# Substitutions in a nanobody directed at a RelE/ParE family toxin

The starting design was a 126-residue nanobody, modelled with all three complementarity-determining regions (CDRs) against a type II toxin-antitoxin system RelE/ParE family toxin from Planomonospora.

Target sequence, possibly one domain of the protein: MARYTVFLDHEAALAASAMPDRVLKEIVSVLGTLAEDPYPGSDMLDPEGPQTERLVVGESVVMTLVINESAHEINVLGVIWTG

Starting design: QVQLVESGGGSVQAGGSLRLSCAASGNIRIVLTIGWFRQAPGKEREGVAALIRGDDQKYYADSVKGRFTVSLDNAKNTVYLQMNSLKPEDTALYYCAAGHGFSLGGWPPASLYSYWGQGTQVTVSA

Backbone model:
Amino acid sequence: MARYTVFLDHEAALAASAMPDRVLKEIVSVLGTLAEDPYPGSDMLDPEGPQTERLVVGESVVMTLVINESAHEINVLGVIWTG
Amino acid sequence: QVQLVESGGGSVQAGGSLRLSCAASGNIRIVLTIGWFRQAPGKEREGVAALIRGDDQKYYADSVKGRFTVSLDNAKNTVYLQMNSLKPEDTALYYCAAGHGFSLGGWPPASLYSYWGQGTQVTVSA
């Protein structure tokens, strides 16, 4: 499988920077798994929207992603710590 | 926003060791990948070692595996590059770099790194 490079946009990076280290570890672990194949481990953000816009629900986080297939990049647009 | 300052370079004979330091300041929590690059005269800059905050795995160029070790001291916001069994071909200007993303299982592209240091010279004589 092609490997994806993961980028956090500015707002996502800023949000992650404010979270506990244990939450950061979860974020990196989940995104690392998605970097191998981002589709099986995520849901479409909008069922009627583009397949490349994804929602990821983890144990402590919810993330929104956009996949750039031509560049093999995953762009993290948002990260929310659920508690 | 993030500043990186390298230190610890110098001259050493082949077979020797050096430890480079990269001190980070500013909003350092926004970076996920911190890496070391090097550039020898007349050659292109190449990746040497990298680590990802939140991941235990480290990444190395084939030419330095087993000889170089990258590590992070979170309390001091400092990344180290321990260089053992140095060879003349390790002579280069060594840079610290950091970015907001990561790549697993492969070398991160240079575009991943948003912040770069000024570099520290390492010279290894035969």

Residues are numbered sequentially along each chain, not by an antibody scheme. All structures and binding changes were computed, and none was measured in the laboratory.

In CDR1, R29 formed a salt bridge with target D21 and hydrogen bonds to the backbone of target S17 and M19. Binder I30 lay against target A13 and L14, and binder L32 against target L8 and L24. In CDR2, I52 and R53 met the target's helical V28 and L24, respectively.

In CDR3, F102 made a backbone hydrogen bond with V6 of a target strand and nestled among target V6, V28, L31 and G32. Binder H100, L104, P109 and L112 touched target A13, G32, T5 and F7, respectively.

Each step altered the parent sequence, meaning the best design up to that point.

## Step 1: I52→W and H100→W

The variant with I52→W and H100→W was assessed, and the pair was predicted to be inconsequential. W52 still met target V28, while W100 kept target A13, reached H10 and formed a backbone hydrogen bond with L8. However, binder L32 lost both its partners and binder F102 left target V28. Gains and losses may have cancelled, and the parent was retained.

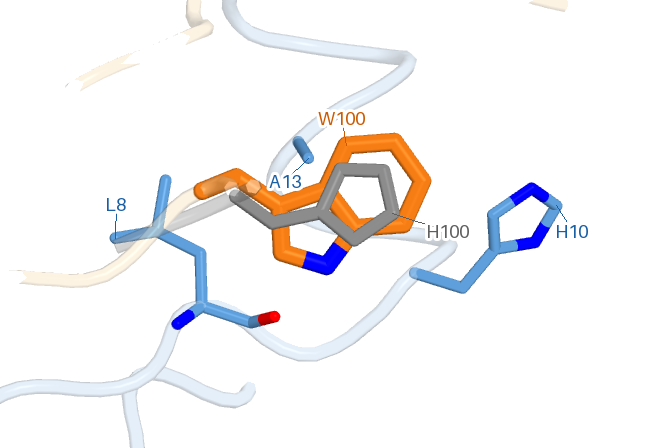
H100→W beside target L8, H10 and A13, with the old side chain gray, the new one orange and target residues blue. These views use one predicted model apiece and draw its polar contacts as dashes; the description keeps to bonds found in a majority of the models.

## Step 2: I30→D

The binder was changed by I30→D, and predicted binding was impaired. Isoleucine had rested on target A13 and L14, whereas aspartate only grazed that helix. A short, charged side chain was probably a poor cover for this nonpolar patch.

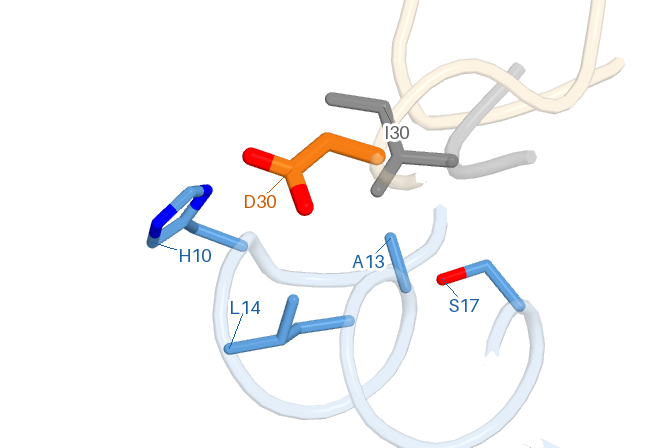
I30→D with target H10, A13, L14 and S17.

## Step 3: L112→F

The substitution L112→F loosened the binder's modelled grip. Phenylalanine kept target F7 and added T5, but binder H100 lost target A13 and binder L32 lost target L24. The larger ring may have fitted the strand at the expense of packing elsewhere.

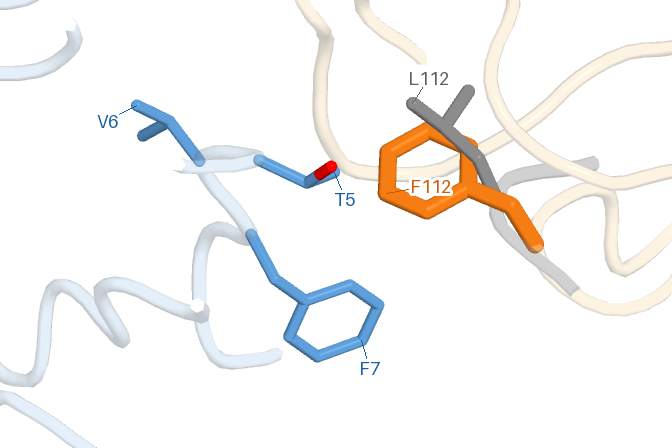
L112→F with target T5, V6 and F7.

## Step 4: L32→P and F102→Y

Against the target, the form with L32→P and F102→Y was predicted to perform far worse than the parent. Both original residues had made nonpolar contacts, and the variant could not be placed reliably. Proline could have distorted CDR1, or the tyrosine hydroxyl could have been unwelcome near target V28 and L31; the two effects were not separated.

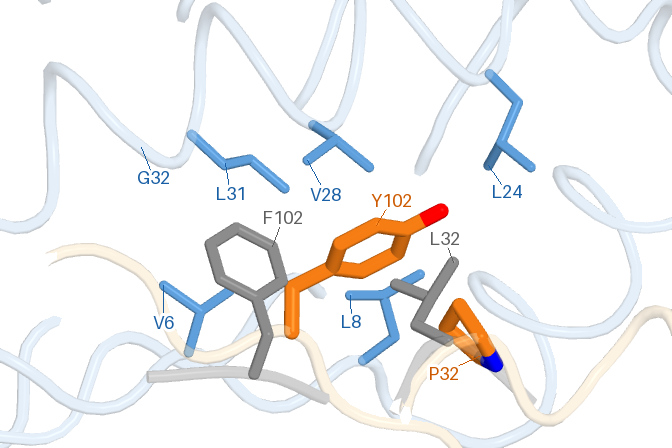
F102→Y and L32→P, with the variant laid onto the earlier design's pose, near target V6, L8, L24, V28, L31 and G32.

## Step 5: R29→S

The sequence containing R29→S was predicted to bind far more loosely. No dependable binding position emerged. Serine lacks the charge to pair with target D21 and the reach of arginine toward the backbone of target S17 and M19, so the loss suggested that this polar network anchored CDR1.

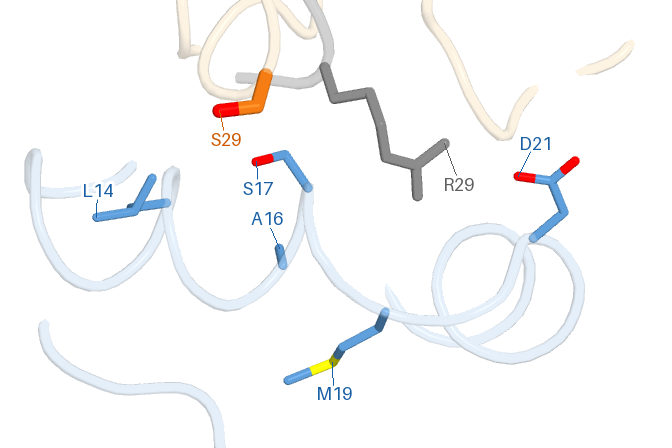
R29→S with target L14, A16, S17, M19 and D21.

## Step 6: R53→F and P109→S

The computed verdict on R53→F with P109→S was detrimental. R53 had lain along target L24, and P109, in CDR3, against target T5. The variant's placement was uncertain, so its contacts offered no explanation. Either the lost charge or the lost rigidity of proline might have mattered.

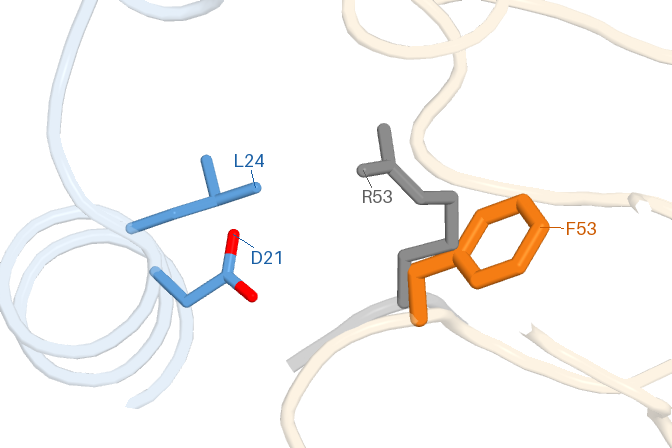
R53→F with target D21 and L24.

## Step 7: D55→L and H100→I

Changing the binder by D55→L and H100→I impaired predicted binding. In CDR2, L55 settled on target V28, which aspartate had only brushed, but I100 gave up histidine's packing against target A13. Binder F102 also left target V28, and binder L32 lost both partners. One new nonpolar contact apparently did not repay these losses, though neither substitution could be blamed alone.

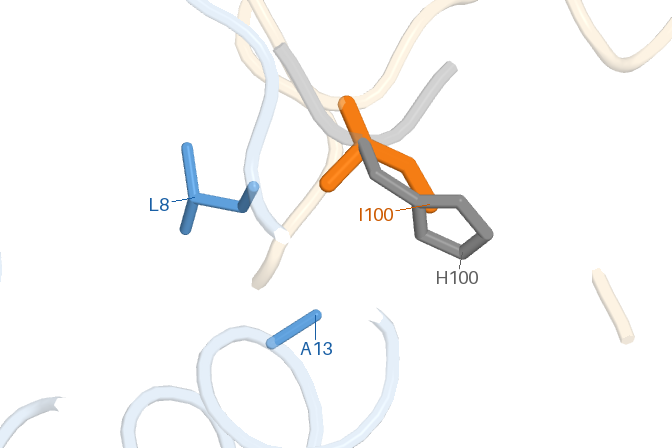
H100→I with target L8 and A13.

## Step 8: F102→N

With F102→N, the binder's modelled grip was greatly loosened. The variant found no reliable position on the target. Phenylalanine had filled the space among target V6, V28, L31 and G32, and a small polar amide presumably could not replace its broad nonpolar surface.

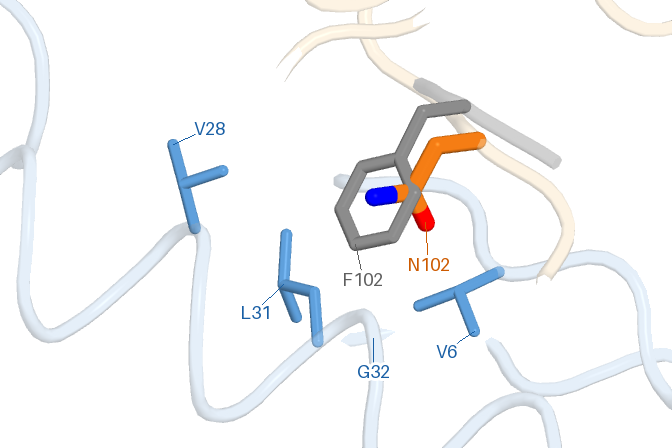
F102→N with target V6, V28, L31 and G32.

## Step 9: I52→L

The I52→L form was predicted to perform worse than the parent. Leucine still touched target V28, but binder R29 lost its hydrogen bond to target S17, and binder H100 lost target A13. The local contact did not explain the result, which may have reflected a small change in how the binder sat.

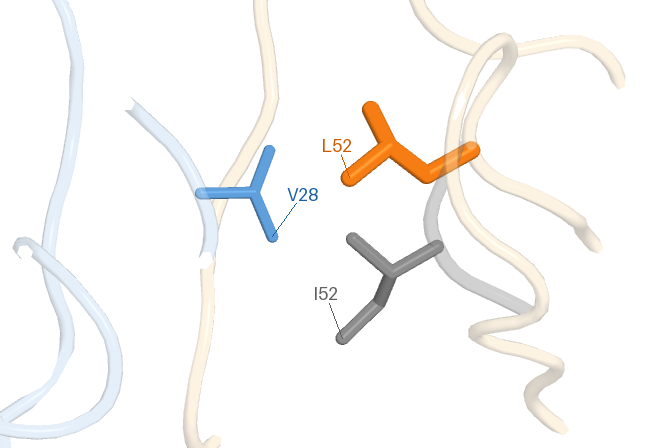
I52→L with target V28.

## Step 10: F102→N and G106→A

The sequence containing F102→N and G106→A was expected to bind far more loosely. G106, in CDR3, had made no lasting contact, and the variant again had no trustworthy placement. F102→N alone had done comparable damage, so the step showed only that alanine did not rescue it.

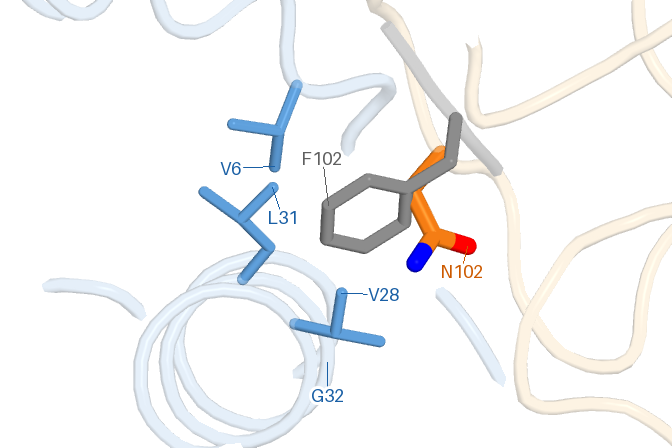
F102→N with target V6, V28, L31 and G32.

## Step 11: L112→I

The L112→I variant was assessed, and the substitution was predicted to be beneficial. Isoleucine kept target F7, and binder H100 gained a backbone hydrogen bond with target L8, although binder L32 left target L24. Isoleucine branches closer to the backbone than leucine or phenylalanine, which may have helped CDR3 align with the strand. This variant became the parent sequence.

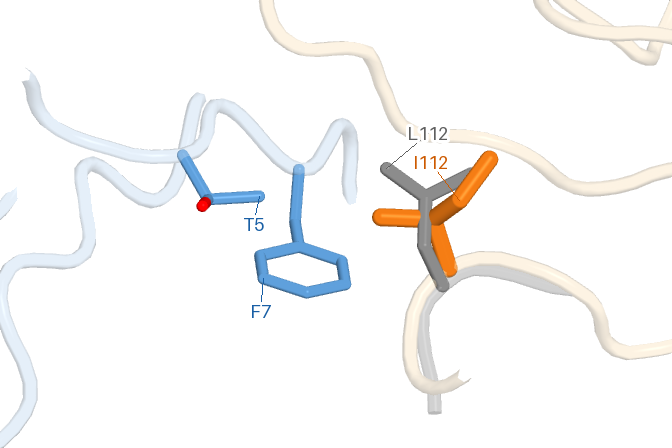
L112→I with target T5 and F7.

## Step 12: F102→I and I112→F

The binder was changed by F102→I and I112→F, and a large impairment of predicted binding followed. F112 still met target F7, but I102 scarcely reached target V6 and lost the backbone bond to it, along with target V28 and L31. The binder shifted, and the bond from its H100 to target L8 disappeared. Both substitutions may have contributed, since phenylalanine at 112 had already been unfavorable.

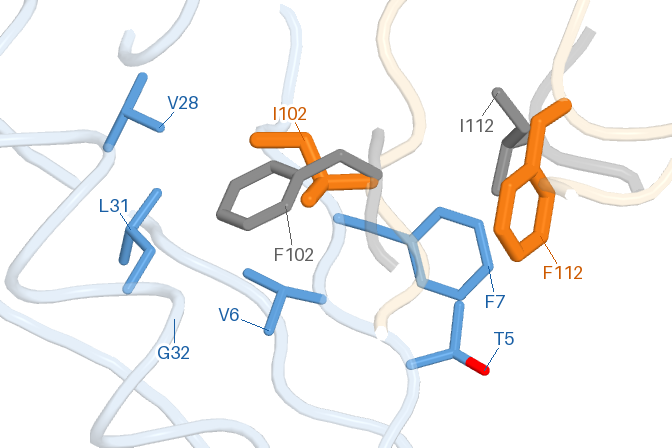
F102→I and I112→F with target T5, V6, F7, V28, L31 and G32.

## Step 13: L104→A and G106→R

Altering the binder by L104→A and G106→R tightened its modelled grip. Alanine preserved the contact with target G32. Where glycine had made no steady contact, R106 lay against target M1 and hydrogen-bonded to the backbone of A2. Binder S103 also gained a hydrogen bond to target T5, while binder L32 and H100 lost their packing on target L8 and A13, respectively.

Extending the interface to the target's N-terminus was a plausible cause, but neither substitution was tested alone. Both were carried into the new parent sequence.

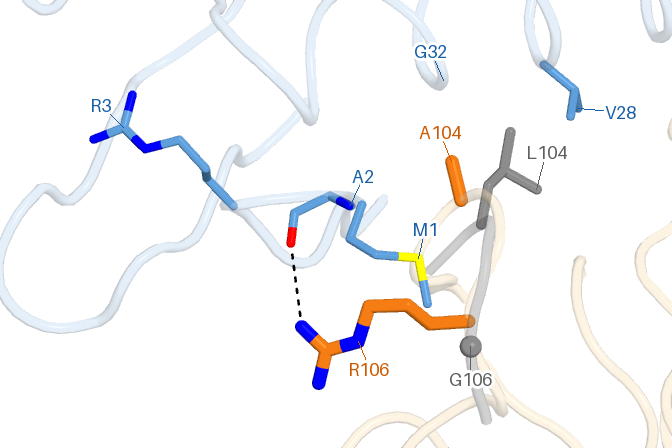
L104→A and G106→R with target M1, A2, R3, V28 and G32.

## Step 14: D55→L

Against the target, the D55→L form was predicted to do worse than the parent. Aspartate had brushed target V28, and leucine merely grazed G32. CDR1 gained contacts, but binder R53 left target L24, binder F102 left target V28, and the parent's salt bridge between binder D56 and target K25 broke. As F102 had also lost that contact in step 7, leucine here may have disturbed the packing along this helix.

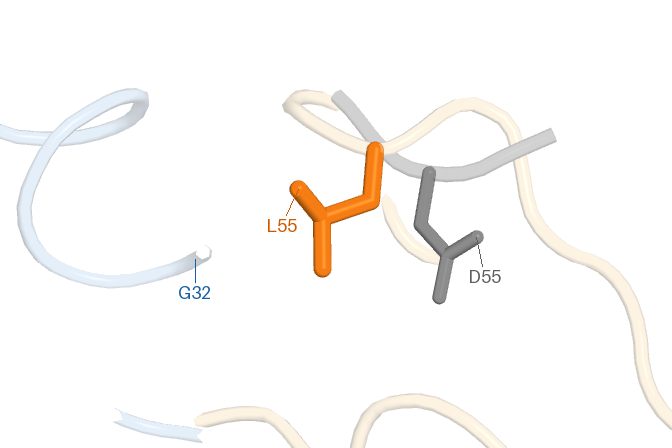
D55→L beside target G32, with the old binder laid onto the new pose.

## Step 15: F102→I

The sequence containing F102→I was predicted to bind far more loosely. I102 kept the backbone bond to target V6, but packed against only L31 of phenylalanine's four partners. Binder R53, D56 and S103 also lost their contacts. Nonpolar character alone was thus insufficient, and the site appeared to need the ring's size and shape.

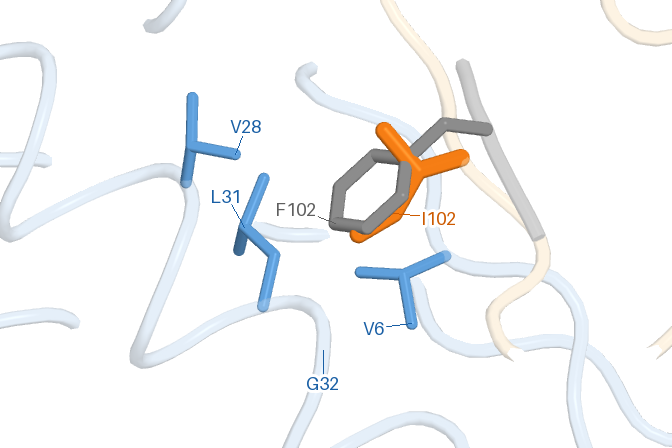
F102→I with target V6, V28, L31 and G32.

## Step 16: G101→A and F102→I

The computed verdict on G101→A with F102→I was strongly detrimental. A101, in CDR3, rested on target F7, which glycine had only skimmed, but I102 again packed against target L31 alone. The bond between binder H100 and target L8 was lost, as were the R53 and D56 contacts of CDR2. The added methyl group did not compensate for the missing ring.

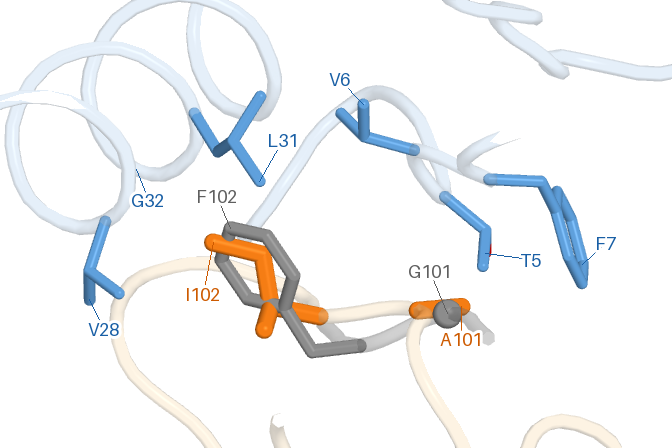
F102→I and G101→A with target T5, V6, F7, V28, L31 and G32.

## The final design

The best design came from step 13 and carried L104→A, G106→R and L112→I. It was predicted to bind far better than the starting design, although its modelled interface was only moderately certain.

Final sequence: QVQLVESGGGSVQAGGSLRLSCAASGNIRIVLTIGWFRQAPGKEREGVAALIRGDDQKYYADSVKGRFTVSLDNAKNTVYLQMNSLKPEDTALYYCAAGHGFSAGRWPPASIYSYWGQGTQVTVSA

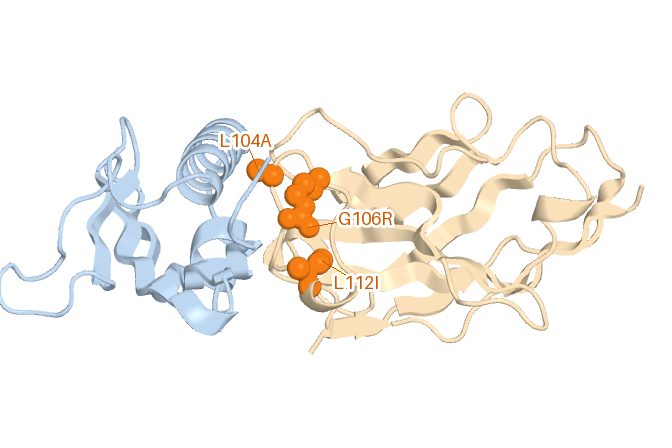
The whole final complex, with the target pale blue, the binder pale orange and side chains differing from the start as orange spheres.

## What the target wanted from a binder

The predictions favored two anchors above all: phenylalanine at binder position 102, among target V6, V28, L31 and G32, and arginine at 29, paired with target D21 and the nearby backbone. Nonpolar I30 suited target A13 and L14, and isoleucine was preferred to leucine at both 52 and 112.

The favored CDR3 followed the target's strand, with backbone bonds from H100 and F102 and a hydrogen bond from S103. Small A104 and long R106 were favored as a pair that extended its reach to the target's N-terminus. In CDR2, the best model kept R53 against target L24 and acidic D56 beside target K25.

The predictions disfavored smaller side chains at either anchor, aspartate at 30, leucine at 55 and phenylalanine at 112. An added nonpolar contact did not improve predicted binding when it came at the cost of established packing along the target's helices.